# Reading a minibinder's interface with purine nucleoside phosphorylase

The target is a protein annotated as purine nucleoside phosphorylase, possibly one domain of it. Its site is mostly helical, with neighbouring loops and a little strand, and mixes small alanines and glycines with larger nonpolar, polar and charged side chains. A 92-residue minibinder faces it with a set of beta strands.

Target sequence: MDSVLVSACLRGVPCRFDGRAKASAEVDAAVAGRDVVSFCPEAAGGLPTPRRPAELVGGDGHDVLDGGARVVEDTGRDVTAAFVAGAHRALAAARASGCTEALLMPRSPSCGRGAVHDGSFGGELVAGDGVTAALFERNGIRVRPAPGA

Starting binder sequence: NNVRFRELSSSPNISVYEFTFSLQGISYEAFVVDFLNENGERRFAFQLEGDNGDMATFEFDKDYRLVDVDFKDPEPLAAKLREILKEFLAQQ

Predicted complex (target, then binder):
């Protein structure tokens, strides 16, 4: 059976930084008939729920994996190591279930695909991928931003 | 009891290894993130998941000082992780 990894908050798990879920009928429809692995890389990296919002600074998730950028909370706290560890746990979960595709939360510093916030905490977006999205693409797991989110 | 470290990724400023260990009847699946912080100081962030469901994060500096922790009553794990860090660096 073909399996897909989906950001846990899109499946109703209240693991977003603000403690909310973001259940999505469009995501439910997109994965209908497939086995789903629900996963939250930020929680898996040891970050609490709720937690401070975080953004990528100095580059995107590819730059984080290469050691050139960081993930920083709005307080200035560096949470890069937690995001990297969580991404690797997500990859292990995807591989254990045979996932070749993931539907991830758009614009997230972990899960964003194609666009992420720019580190200003002002709502601005730049082109780039989150840490987990970047790691997945490097390891043969195709990442798509979840529809309707 | 030599810990085996499997390298998951490596770059000039950040490398990630996985390993396992047990303490007080709990088995842990763990990562160590070996990285340079913003000030160029080498740090070691351990992220643990216990088979009892516990999640823990410990960060050490190069002199084996615990510089950050997110776990209640950290002393037994901190002592064990300090031993593991010494073993990690000896295998480098």
């Amino acid at each position: 059976m073909d399996s897909v990894l989906v950001s846990a908050c899109l499946r109703g798990v209240p693991c977003r930084f603000d403690g909310r879920a973001k259940a999505s009928a469009e995501v439910d429809a997109a994965v209908a008939g497939r086995d789903v692995v629900s996963f939250c890389p930020e929680a898996a990296g040891g970050l609490p729920t709720p937690r401070r919002p975080a953004e990528l600074v100095g580059g995107d998730g590819h730059d984080v994996l290469d050691g050139g950028a960081r993930v920083v909370e709005d307080t200035g706290r560096d949470v890069t190591a937690a995001f990297v560890a969580g991404a690797h746990r997500a990859l292990a979960a995807a591989r254990a279930s045979g996932c070749t595709e993931a539907l991830l939360m758009p614009r997230s510093p972990s899960c964003g695909r194609g666009a992420v916030h720019d580190g200003s905490f002002g709502g601005e977006l730049v082109a780039g991928d989150g840490v987990t999205a970047a790691l997945f693409e490097r390891n043969g797991i195709r990442v798509r931003p979840a529809p309707g989110a | 009891n030599n810990v085996r470290f499997r390298e998951l990724s490596s770059s000039p400023n950040i490398s990630v290894y996985e390993f396992t260990f047990s303490l007080q009847g709990i088995s842990y699946e763990a990562f160590v993130v070996d990285f340079l912080n913003e000030n160029g100081e080498r740090r070691f962030a351990f992220q643990l998941e216990g088979d009892n469901g516990d999640m823990a994060t410990f960060e050490f500096d190069k002199d084996y000082r615990l510089v950050d922790v997110d776990f209640k009553d950290p002393e037994p794990l901190a002592a064990k992780l300090r031993e593991i860090l010494k073993e990690f660096l000896a295998q480098q």

All structures and binding outcomes here are computer predictions, not measurements. Each mutant makes one swap in the reference, meaning the best design so far, and is ranked against it.

## 1. L36->R

The swap L36->R, in the binder's third strand, ranks about the same as the starting design. L36 uses its backbone to hydrogen bond with target R70, whereas the arginine makes no lasting contact. Binder N13 also loses its hydrogen bond to the backbone of target G67. Neither bond appears essential, and the reference keeps L36.

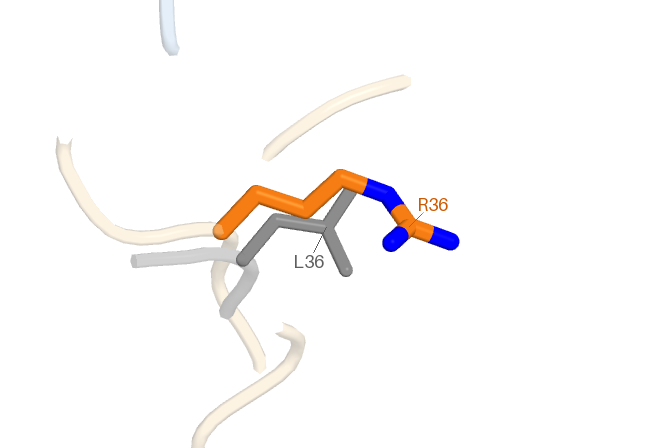
L36->R, with the old side chain in gray and the new in orange; target residues, blue in close-ups, are too distant to appear here. Dashes in these pictures mark polar contacts in a single prediction; the discussion ignores those that don't recur across predictions.

## 2. Q47->F

With Q47->F in the fourth strand, the mutant ranks far better and becomes the reference. The glutamine hydrogen bonds to target R89 and the backbone of A44, and lies against G45, A85 and R89. Phenylalanine gives up those side-chain bonds, keeps the backbone bond to R89, and covers target G45, A81, A82 and A85.

Glycine and alanine leave a shallow surface that a flat, nonpolar ring can plausibly cover well. The gain comes even though binder I14 loses touch with target G67, and target R89 loses a hydrogen bond to the backbone of binder E29 and a salt bridge to binder E49.

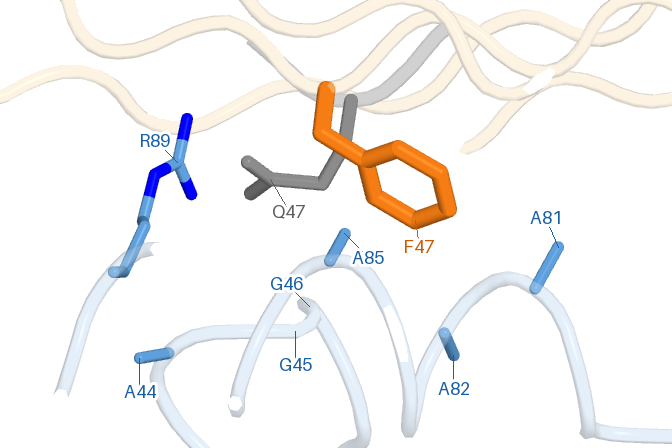
Q47->F among target residues A44, G45, G46, A81, A82, A85 and R89.

## 3. F31->R

In the third strand, F31->R ranks far worse, so F31 stays. The phenylalanine rests against target H88 and R89. The mutant cannot be placed reliably on the target, which leaves its contacts unknown. A likely problem is that it trades a nonpolar surface for a positive charge beside the already positive R89.

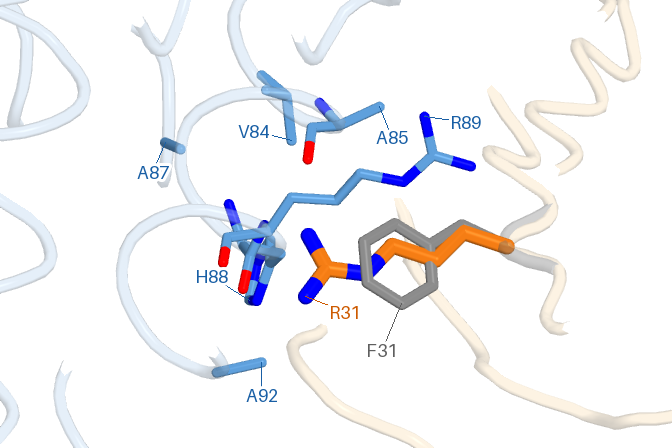
F31->R laid onto the reference's pose, with target V84, A85, H88 and R89 among the residues drawn.

## 4. I14->L

I14->L, in the second strand, leaves the ranking essentially unchanged and is not kept. Both isomers touch target V84, so either shape seems to supply the nonpolar contact. Elsewhere, binder N13 loses its hydrogen bond to target G67 and binder M55 loses contact with target A44, at no evident cost.

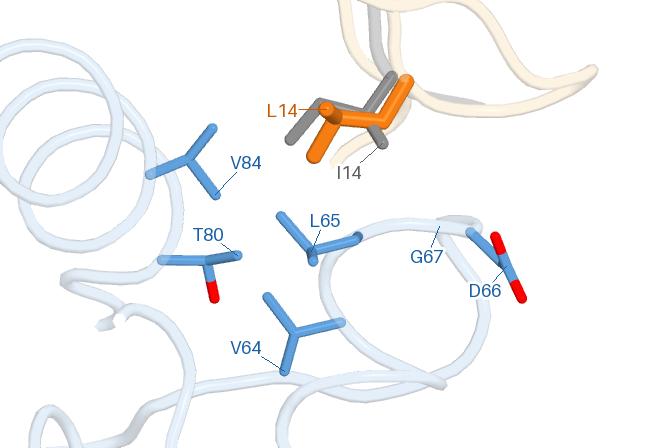
I14->L beside target V64, L65, D66, G67, T80 and V84.

## 5. N13->K

The loop swap N13->K ranks level with the reference, which stays as it is. Asparagine touches target G67 and hydrogen bonds to its backbone. Lysine keeps the touch without the bond, while binder I14 regains contact with G67. This hydrogen bond again looks dispensable, perhaps because water can satisfy the same groups.

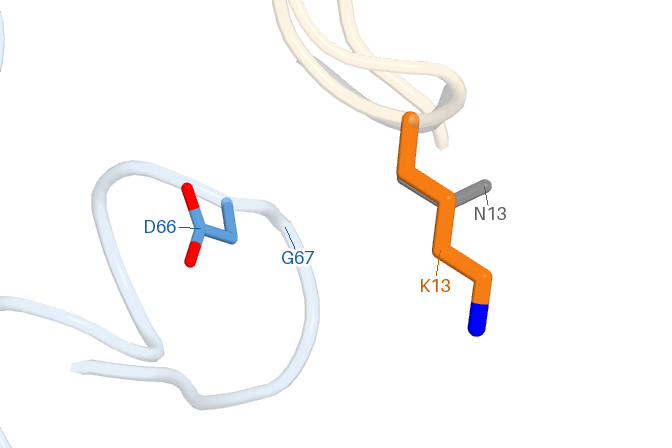
N13->K next to target D66 and G67.

## 6. V16->A

The mutant carrying V16->A, in the second strand, ranks worse and is set aside. Valine sits against target H88, but alanine only grazes H88 and V84. Binder M55 also loses contact with target A44, although that happens without penalty in mutant 4. The likelier cause is the nonpolar bulk removed from beside the histidine ring.

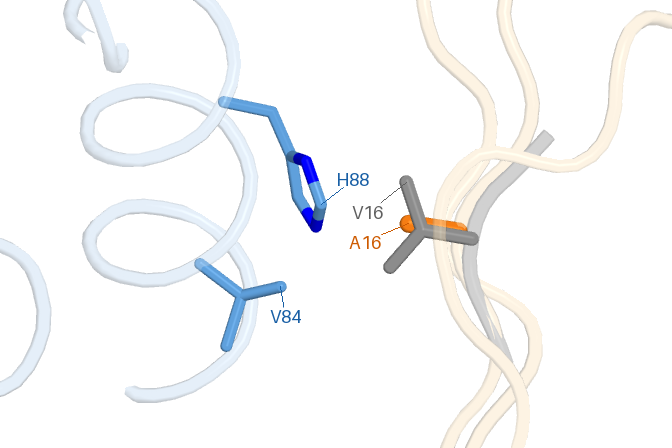
V16->A with target V84 and H88.

## 7. I14->E

Back in the second strand, I14->E ranks far worse, and the reference retains I14. Isoleucine contacts target V84, while the glutamate mutant has no trustworthy predicted arrangement on the target. Since leucine is tolerated here, charge is the probable difficulty: a carboxylate would have to shed water beside a valine that offers no polar partner.

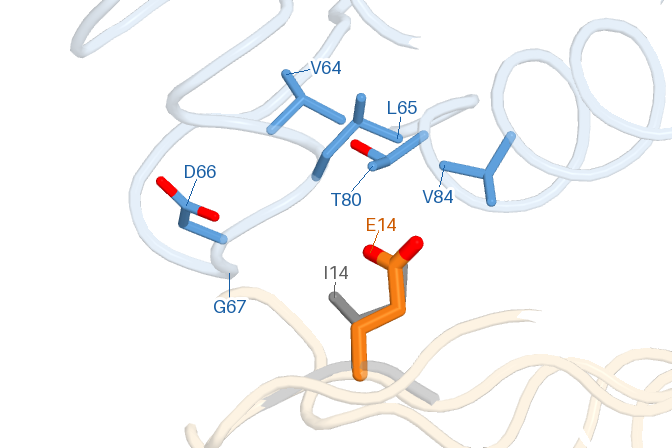
I14->E with target V64, L65, D66, G67, T80 and V84.

## 8. F31->M

The third-strand swap F31->M ranks better, joining F47 in the new reference. Phenylalanine touches target H88 and R89, and methionine reaches A85 as well. Binder I14 also recovers its contact with target G67, and binder E49 its salt bridge with target R89. Methionine is nonpolar but flexible, so it may follow the helix surface more closely than a rigid ring can.

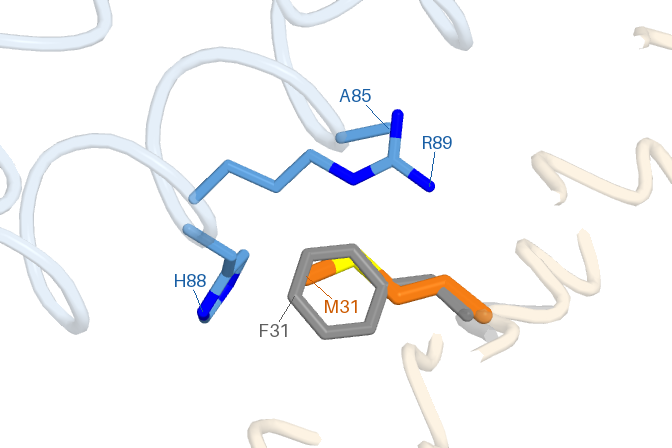
F31->M against target A85, H88 and R89.

## 9. I14->L

Made in the reference that now carries M31, I14->L again ranks about the same. Isoleucine touches target G67 and V84, while leucine keeps only V84, and binder N13 loses its hydrogen bond to G67. The repeat suggests that a nonpolar partner for V84 matters more than its exact branching. I14 stays.

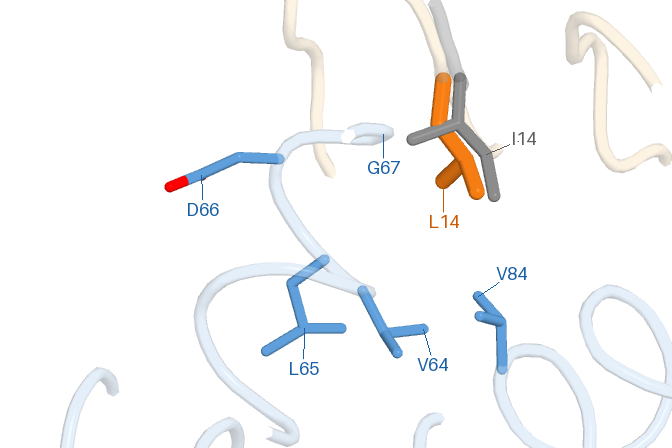
I14->L near target V64, L65, D66, G67 and V84.

## 10. F47->L

F47->L, in the fourth strand, ranks worse and is not carried forward. Leucine still meets target G45 and A85 and now leans on R89, but it loses A81, A82 and the backbone hydrogen bond to R89. The backbone of binder E29 gains a bond to that arginine. Being nonpolar is apparently not enough at position 47, where the ring's broader reach probably counts.

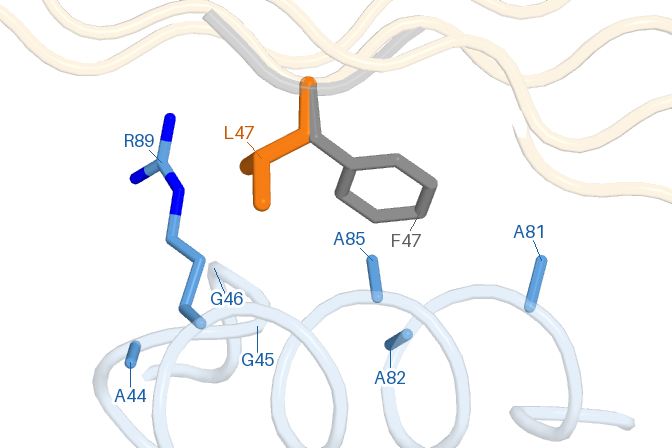
F47->L among target A44, G45, G46, A81, A82, A85 and R89.

## 11. F35->I

The ranking hardly moves with F35->I, in the third strand. Phenylalanine contacts target A81, and isoleucine contacts the adjacent T80 instead. One modest contact seems to substitute for another, suggesting that this position has no particular need for a ring. The reference keeps F35.

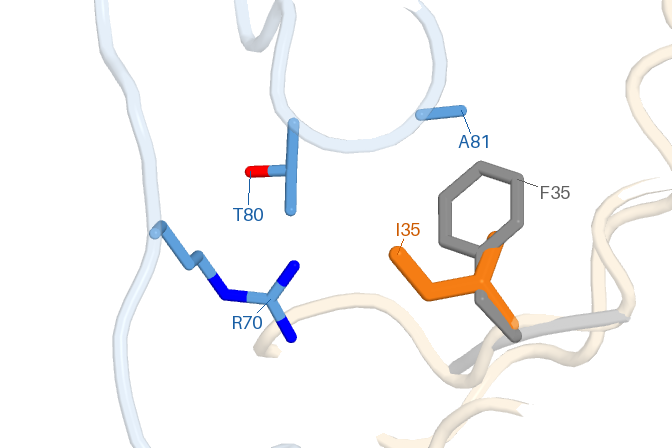
F35->I alongside target R70, T80 and A81.

## 12. L8->T

With L8->T in the first strand, the design ranks far worse, so L8 remains. Leucine lies against target H88, which the shorter, more polar threonine scarcely reaches. Target R89 also loses its contact with binder M31 and its salt bridge with binder E49. As with V16->A, uncovering H88 appears costly, and here the disturbance seems to spread to its neighbour.

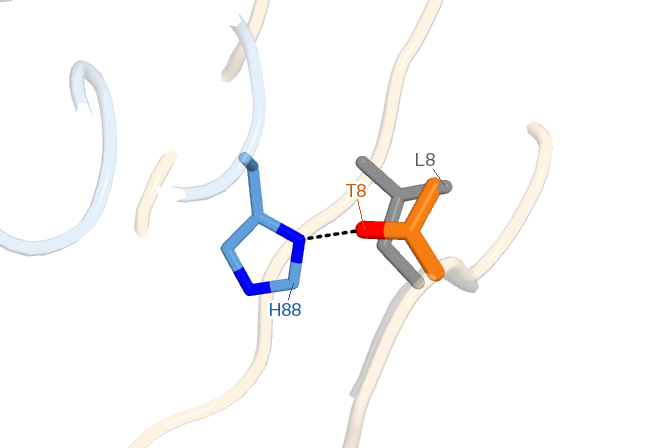
L8->T facing target H88.

## 13. M31->A

M31->A ranks worse, leaving methionine in the third strand of the reference. The long side chain spans target A85, H88 and R89, whereas alanine just brushes R89. Taken with the phenylalanine and arginine variants, this suggests that position 31 needs an uncharged side chain with enough length, and benefits from flexibility.

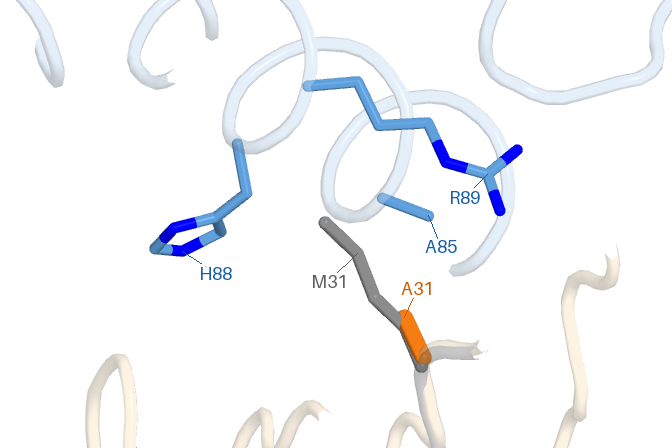
M31->A with target A85, H88 and R89.

## 14. S11->Q

In the first strand, S11->Q ranks on a par with the reference and is not adopted. Serine touches target D66 and hydrogen bonds to its backbone, while glutamine keeps only the touch. Like the nearby bond from binder N13, this one seems to contribute little.

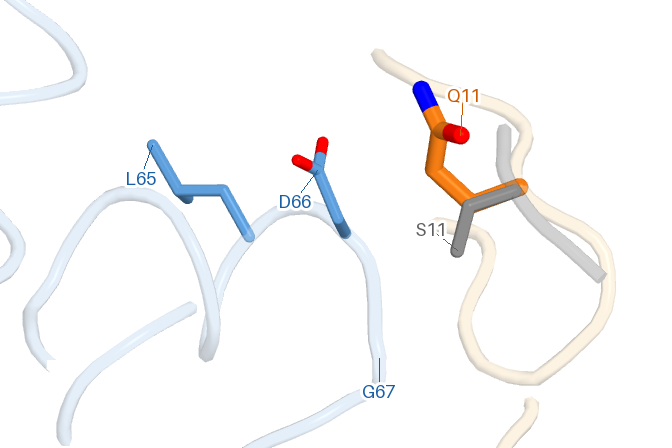
S11->Q beside target L65, D66 and G67.

## 15. E49->Q

The fourth-strand swap E49->Q makes no clear difference to the ranking, and E49 stays. Glutamate lies against target R89 and forms a salt bridge with it. Glutamine, similar in shape but neutral, preserves the contact without the bridge. The attraction between the charges may be largely offset by the cost of drawing them out of water.

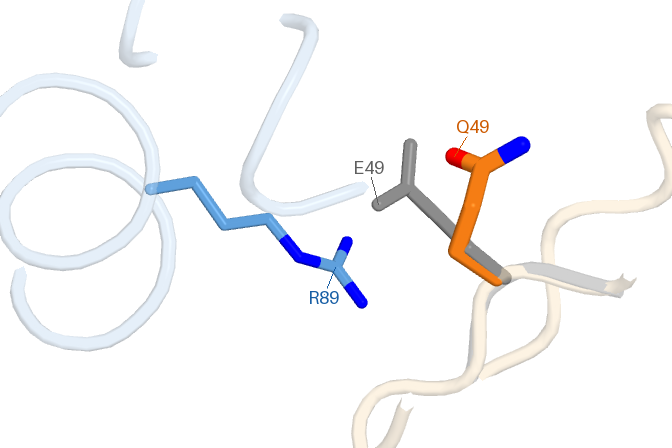
E49->Q next to target R89.

## 16. F47->P

The mutant with F47->P, also in the fourth strand, ranks far worse and is dropped. Proline retains contact with target G45, A82 and A85 and the backbone bond to R89, but loses A81. Binder E49 loses its salt bridge to target R89, while binder E29 gains a backbone bond to it and binder D70 gains a salt bridge to target R77.

These contacts alone do not explain so large a fall. Proline lacks a backbone NH and restricts the chain's angles, so it may distort the strand in addition to removing the aromatic surface.

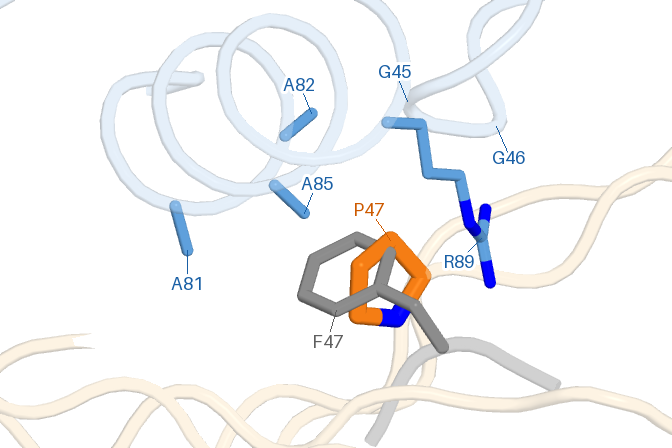
F47->P among target G45, G46, A81, A82, A85 and R89.

## What this target wants from a binder

The best design overall is mutant 8, which carries Q47->F/F31->M. It ranks far better than the start, and its interface is predicted with confidence.

Final binder sequence: NNVRFRELSSSPNISVYEFTFSLQGISYEAMVVDFLNENGERRFAFFLEGDNGDMATFEFDKDYRLVDVDFKDPEPLAAKLREILKEFLAQQ

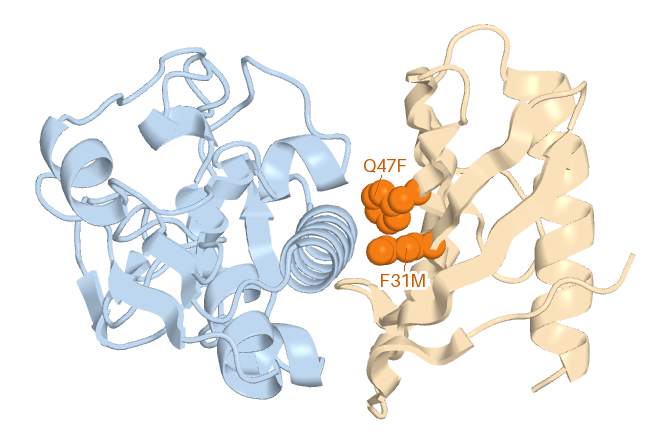
The final complex, with the target pale blue, the binder pale orange and the swapped side chains M31 and F47 as orange spheres.

The predictions favor nonpolar coverage of the target's helical face from A81 to R89. At binder position 47 they prefer a broad aromatic ring over target G45, A81, A82 and A85, with phenylalanine ahead of glutamine, leucine and proline. At position 31 they prefer a long, flexible methionine across target A85, H88 and R89. Binder L8 and V16 appear to supply needed bulk against target H88, and position 14 accepts either isoleucine or leucine against target V84.

The surrounding contacts are more forgiving. Hydrogen bonds from binder positions 11, 13 and 36, the salt bridge from 49 and the ring at 35 can each go with little change in predicted binding, though no mutant removes them all together.

The changes to avoid, by these predictions, are a charge in the nonpolar patch (glutamate at 14 or arginine at 31), shortened side chains at 8, 16, 31 or 47, and proline in the strand at 47.